# Walking a minibinder across a VOC family protein

The target was a VOC family protein from Bacillaceae; the sequence shown may be one domain of it.

Target sequence: MTFHHVAIETNRMERAVRFYEKLGFKYESEIELLGEKIIFLQLNGFRLELVLVDKSLKLTSNKHIAFEVENLDAMLEKNPKFTLYDGPYSFENGWKSAFILGPSGEIIELLQTN

Starting binder, 65 residues: MSAAERNFERLAAAPRKQPGVEVERVERDGETILSASARLEDDEPPLRVYFIFYENGSMRVEPEN

Every structure and outcome below was computed; none was measured in an assay.

## Helix 1 and strand 3, facing N44 and F19

The first candidate carried the edit R10->N, made on the starting design. In that design, R10 sat on the binder's helix 1 beside the target's N44. Its backbone hydrogen-bonded to N44, and its side chain hydrogen-bonded to N44's backbone. The R10->N variant was predicted to gain affinity for the target, so it became the current lead. N10 kept the backbone hydrogen bond but not the side-chain one. Nearby, the binder's L11 now reached the target's F25, and V61 reached F46. A shorter side chain probably suited this spot better than a long arginine.

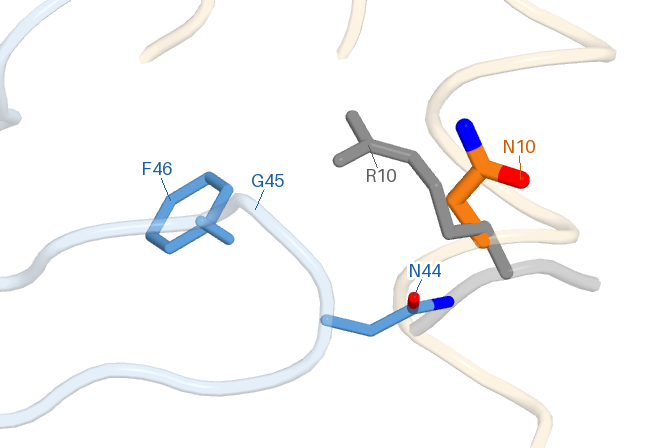
Close-up of R10->N beside target residues N44, G45 and F46, with the old side chain in gray, the new one in orange and the target in blue. The close-ups each come from a single predicted structure, whose polar contacts are dashed; only those that persist from model to model count as bonds in the text.

The next candidate tried L47->V on the binder's strand 3, where L47 rested against the target's F19. Upon L47->V, the modelled complex formed less readily, and the current lead stayed as it was. V47 still touched F19, so the contacts alone do not explain the loss.

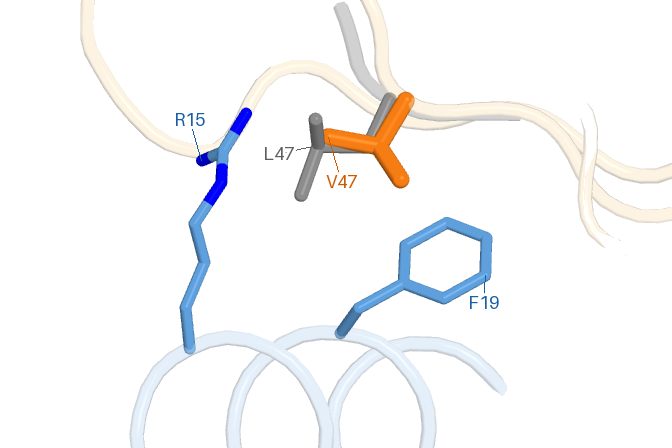
Close-up of L47->V with target residues R15 and F19.

Then came a paired candidate, P15->N + S37->Y. P15, on helix 1, lay against the target's L23, while S37, on strand 2, only grazed F19. Together, P15->N + S37->Y seemed, by prediction, to diminish affinity greatly, and neither edit was kept. N15's side chain formed a hydrogen bond to the backbone of L23, but Y37 found no lasting partner on the target. Elsewhere, N10 lost its backbone hydrogen bond to N44. Putting a polar side chain against greasy L23 may have contributed, but the pair was not tested apart.

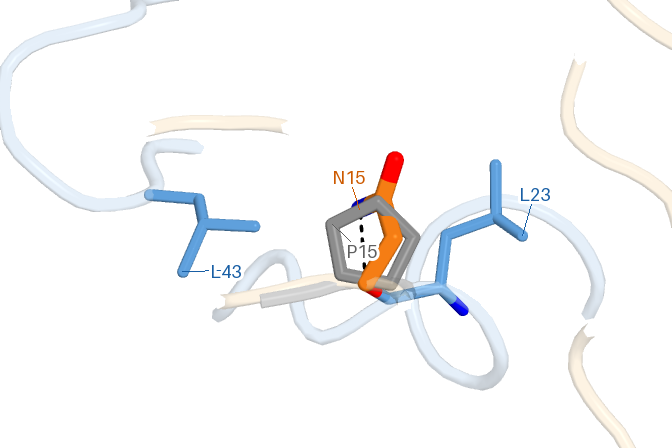
Close-up of P15->N with target residues L23 and L43.

Strand 3 was revisited with L47->E + F53->Y. L47 again began against the target's F19, and F53 made only marginal contact with F46. Provided L47->E + F53->Y was present, the binder's hold on the target was expected to stay about the same, so the current lead did not change. E47 kept its contact with F19 and added a salt bridge to the target's R15, a natural match of opposite charges. Y53 remained marginal. In return, L11 lost F25 and M59 lost F3, which may have offset the new salt bridge.

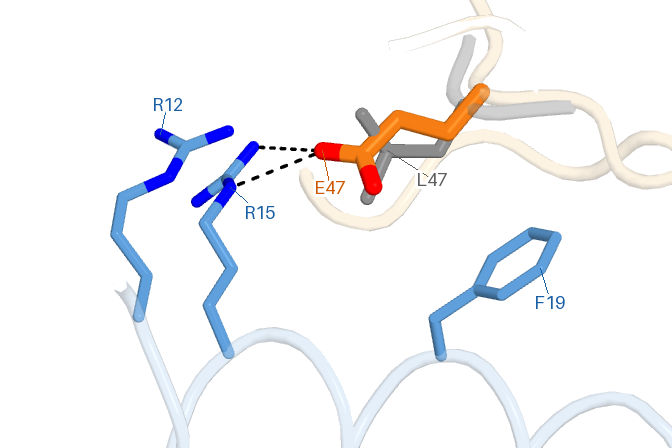
Close-up of L47->E with target residues R12, R15 and F19.

## Helix 1 from N44 to F46, and the neighboring strand and loop

This candidate combined N10->D + N65->Q. In the current lead, N10 held the target's N44 through a backbone hydrogen bond; N65, in a loop near the end of the chain, had no steady contact with the target. The N10->D + N65->Q variant was predicted to gain affinity for the target, and both edits were carried forward in a new current lead. D10 kept the backbone hydrogen bond and also lay against N44. The binder's N7 now touched F3 and F46, while P15 moved from L23 to L43. Q65 still touched nothing steadily, so D10 is the likelier source of the gain, though the pair was never separated.

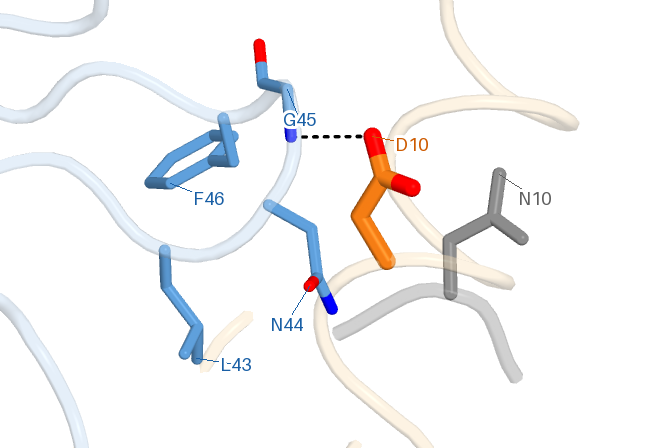
Close-up of N10->D with target residues L43, N44, G45 and F46.

Next came L11->H + A38->K. L11, on helix 1, sat against the target's F25 and F46; A38, on strand 2, touched F19 and K22. Upon L11->H + A38->K, the complex was predicted to form far less readily, and the current lead was retained. The model did not settle on a reliable placement, so no new contacts can be described. Histidine is more polar than leucine, and lysine brings a positive charge close to the target's own K22; either change could have hurt.

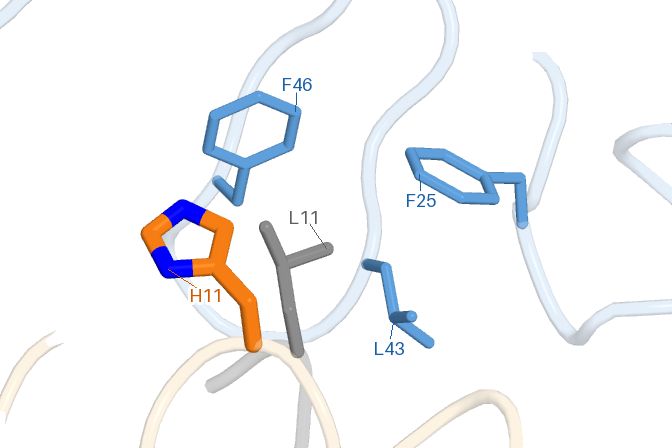
Close-up of L11->H laid onto the earlier design's pose, with target residues F25, L43 and F46.

The following candidate made a small change in the loop after strand 2, D42->E. D42 had no steady contact with the target. D42->E seemed, by prediction, to leave affinity about where it was, and the current lead kept D42. E42 had no steady contact either. The edit preserved the negative charge and added only a little length, in a place where the target was out of reach.

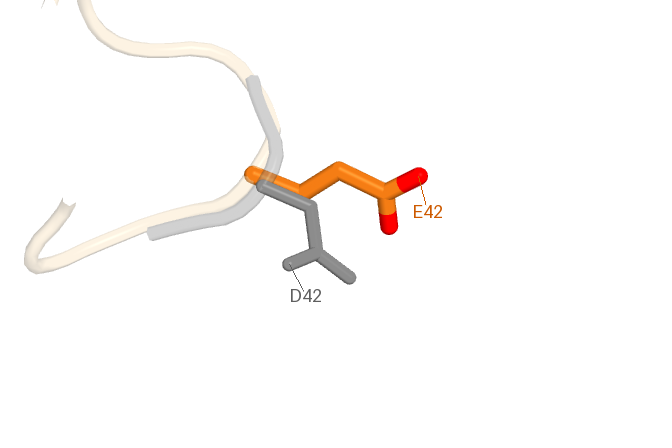
Close-up of D42->E, where no target residue is close enough to be drawn.

## The L40 loop and the strands beside it

L40->A came next. L40 sat in the same loop, and its side chain lay across the target's R15, R18, F19 and K22. Provided L40->A was present, the binder's hold on the target was expected to loosen severely, so L40 stayed. The modelled pose was too uncertain to assign contacts to A40. Alanine has much less greasy surface than leucine, which probably left this patch poorly covered.

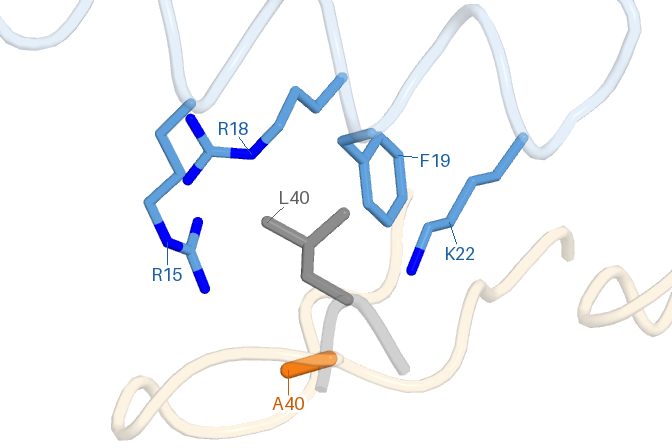
Close-up of L40->A with target residues R15, R18, F19 and K22.

On strand 4, the candidate was V61->E. V61 nestled among the target's V6, I8 and L48, all greasy side chains. The V61->E variant was predicted to lose a great deal of affinity for the target, and V61 was kept. No dependable arrangement emerged for E61. A negative charge placed among greasy neighbors, with no opposite charge recorded there, is a likely reason.

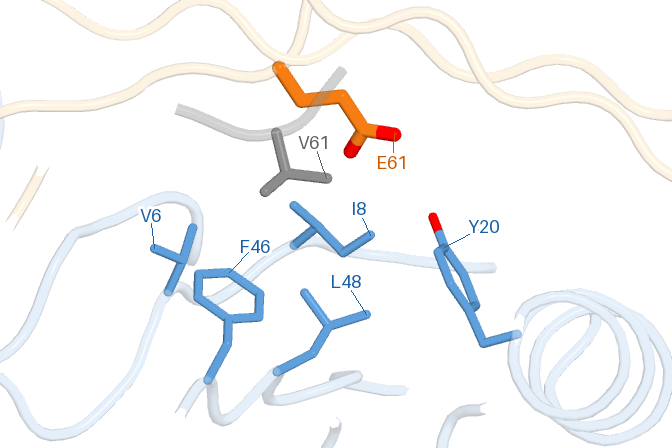
Close-up of V61->E laid onto the earlier design's pose, with target residues V6, I8, Y20, F46 and L48.

Strand 3 then received two edits at once, L47->F + V49->I. L47 touched the target's F19, and V49 touched F19 and Y20. Upon L47->F + V49->I, the complex was predicted to form far less readily, and both original residues stayed. The model gave no trustworthy pose from which to read new contacts. Both replacements are larger than the residues they replaced, so crowding is possible, but neither edit can be blamed on its own.

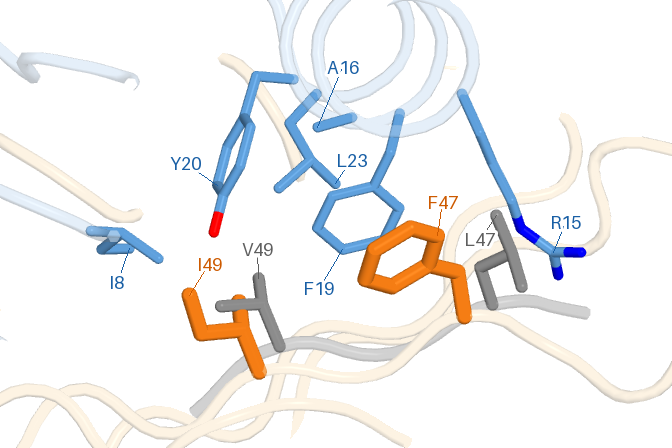
Close-up of V49->I and L47->F with target residues I8, R15, A16, F19, Y20 and L23.

## Strand 4, with a return to the L40 loop

M59->I was the next edit. M59, on strand 4, touched the target's V6 and F46. M59->I seemed, by prediction, to diminish affinity, and the current lead kept M59. I59 held on to F46 but lost V6. Changes also spread to helix 1, where N7 let go of F3 and F46, and D10 no longer lay against N44. Isoleucine is shorter than methionine, so it may not have reached across the same surface.

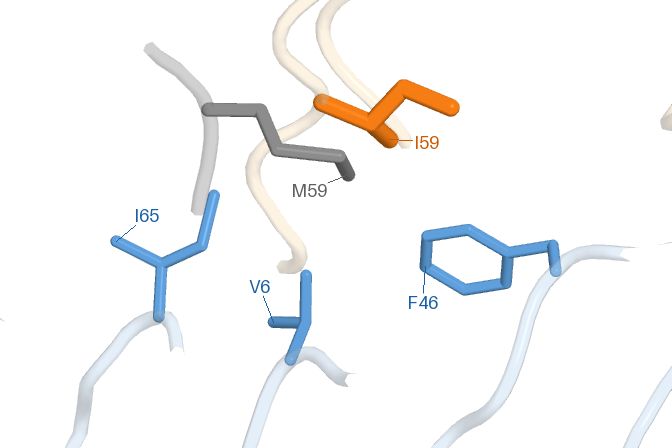
Close-up of M59->I with target residues V6, F46 and I65.

L40 was tested again, this time as L40->Q. In the current lead it still covered the target's R15, R18, F19 and K22. Provided L40->Q was present, the binder's hold on the target was expected to loosen severely, and L40 remained. Q40 could not be placed with confidence. Glutamine is close to leucine in size but polar, which suggests that this spot needs greasy character as well as bulk.

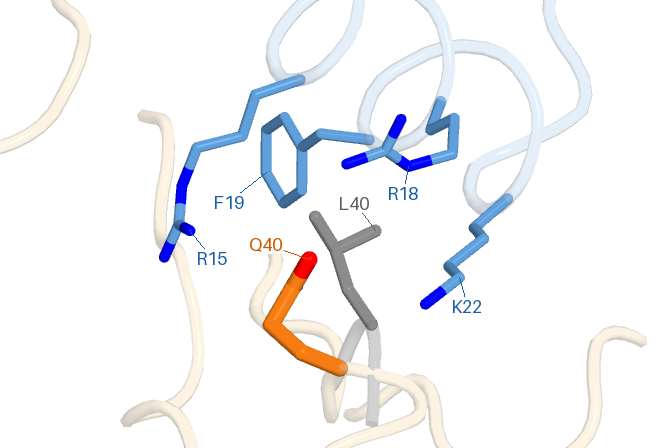
Close-up of L40->Q with target residues R15, R18, F19 and K22.

The next candidate, P63->I, changed the end of strand 4, where P63 rested against the target's I8. The P63->I variant was predicted to lose a great deal of affinity for the target, and P63 stayed. The placement of I63 was unreliable, so its contacts are unknown. Isoleucine is as greasy as the spot would seem to allow, but it is bulkier than proline and may have fitted poorly.

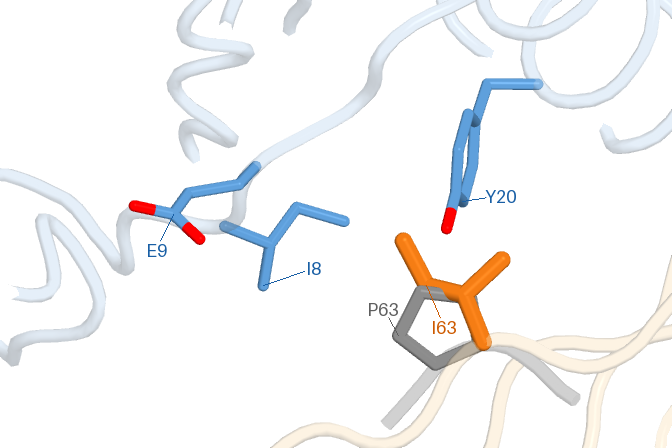
Close-up of P63->I laid onto the earlier design's pose, with target residues I8, E9 and Y20.

## The target-facing side of helix 1

In A14->Y, a small residue on helix 1 gave way to a large aromatic one. A14 touched the target's L43. Upon A14->Y, the complex was predicted to form far less readily, and A14 was retained. Y14 actually touched more of the target: it kept L43, met N44 and hydrogen-bonded to it. Meanwhile N7 lost F3, D10 no longer lay against N44, and P15 shifted from L43 to L23. The tyrosine's bulk probably disturbed its neighbors more than its own contacts helped.

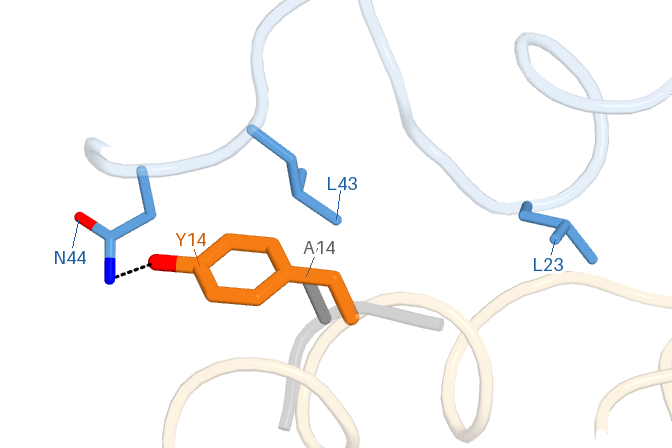
Close-up of A14->Y with target residues L23, L43 and N44.

A3->Y made the same kind of swap near the start of helix 1. A3 scarcely met the target's F3. A3->Y seemed, by prediction, to enhance affinity, and it was carried forward in a new current lead. Y3 lay against F3, I65 and F67, and P15 regained L23, although V61 lost L48. A large aromatic side chain likely suited this greasy, partly aromatic patch, which alanine was too small to cover.

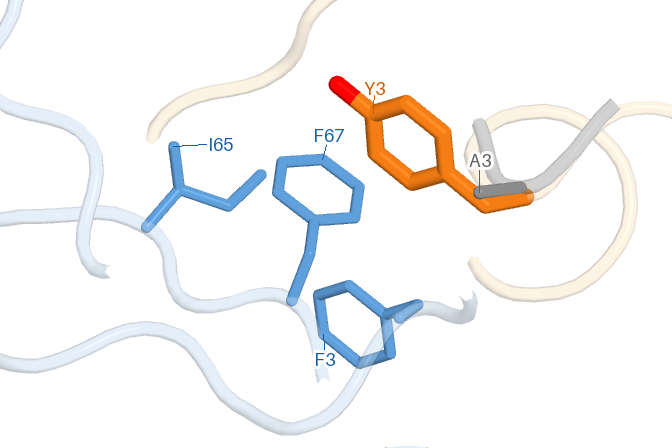
Close-up of A3->Y with target residues F3, I65 and F67.

P15 was then changed again, in P15->Q + R39->S. P15 touched the target's L23 and L43, while R39, in the loop after strand 2, came only loosely near K22. Provided P15->Q + R39->S was present, the binder's hold on the target was expected to loosen severely, and neither edit was kept. Q15 still touched L23 and its side chain hydrogen-bonded to L23's backbone, but it lost L43. S39 stayed at the margin. Y3 lost its contacts with F3, I65 and F67, a plausible cause of the drop, though the contacts do not show which edit led to it.

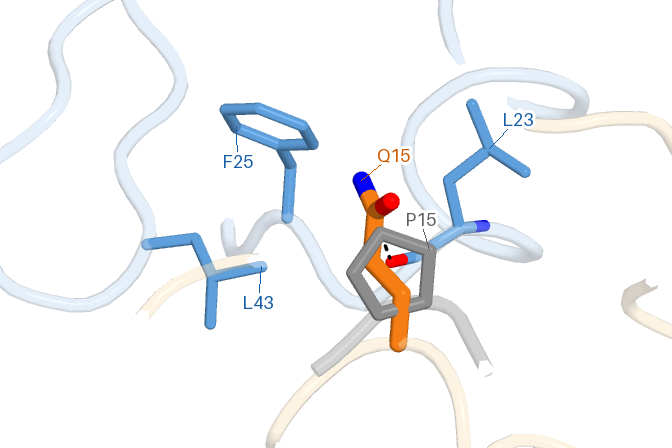
Close-up of P15->Q with target residues L23, F25 and L43.

## The ends of strands 3 and 4

P63->Y put an aromatic side chain where P63 touched the target's I8. The P63->Y variant was predicted to lose a great deal of affinity for the target, and P63 was kept. Again, the model offered no firm position for the new residue. Tyrosine, like isoleucine before it, is larger than proline, so limited room near I8 remains a reasonable guess.

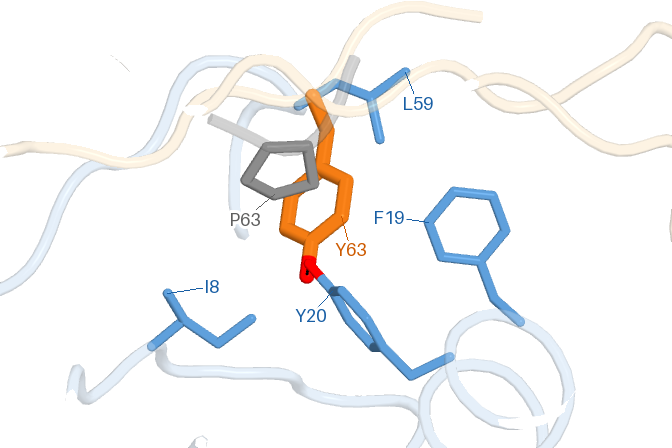
Close-up of P63->Y with target residues I8, F19, Y20 and L59.

L47->I changed L47, which still rested against the target's F19. Upon L47->I, the complex was predicted to form far less readily, and L47 stayed. I47 kept its contact with F19, but D10 lost its side-chain hydrogen bond to the backbone of G45. Leucine and isoleucine match in size and greasiness, so simple chemistry does not account for so large a drop.

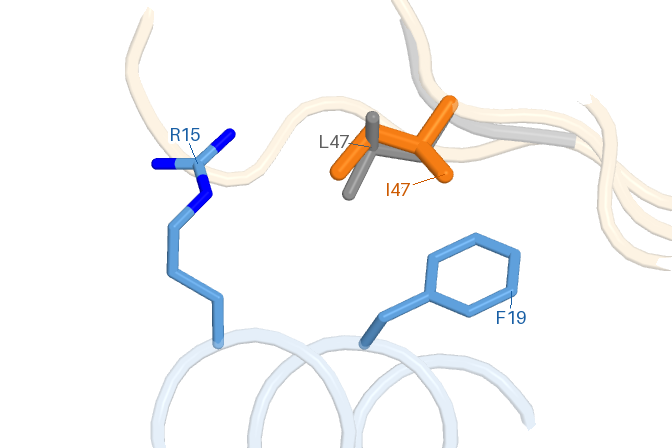
Close-up of L47->I with target residues R15 and F19.

## The finished design

The best design overall was the lead established by A3->Y. It differed from the starting binder by A3->Y, R10->D (reached through N10) and N65->Q, and was predicted to bind far better than the start.

Final binder: MSYAERNFEDLAAAPRKQPGVEVERVERDGETILSASARLEDDEPPLRVYFIFYENGSMRVEPEQ

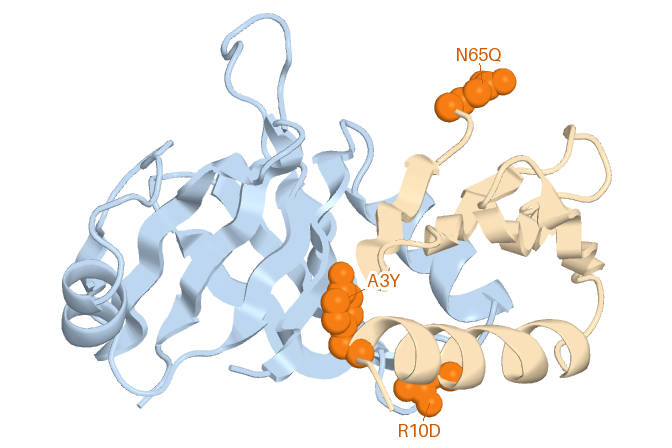
The whole final complex, with the target in pale blue, the binder in pale orange and the side chains that differ from the start as orange spheres.

## What this target wants from a binder

The predictions favor a mostly greasy interface with polar contacts at particular places. On helix 1, they favor a large aromatic residue at position 3, against the target's F3, I65 and F67, but a small one at position 14, beside L43. At position 10, short asparagine and then aspartate fared better than arginine, although aspartate arrived together with N65->Q. L11 and P15 cover greasy target residues and are best left alone; their replacements fared badly, but always alongside a second edit.

L40 looks essential: neither a smaller residue nor a polar one replaced it across R15, R18, F19 and K22. On strand 4, the predictions favor greasy V61 near V6 and I8, long M59 against F46 and V6, and compact P63 beside I8. On strand 3, leucine remains the safest choice at position 47. Valine and isoleucine did worse there for reasons the contacts leave open, while glutamate held level when paired with F53->Y.

The target's basic residues also offer partners for acidic ones. In the final model, the binder's E41 pairs with R18, E44 with R15 and E62 with K63. What the predictions advise against is a charge buried near V6 and I8, extra bulk at positions 14 or 63, and, more tentatively, a lysine facing K22. They also caution that a new contact is not a gain in itself: Y14 made several and still fared far worse.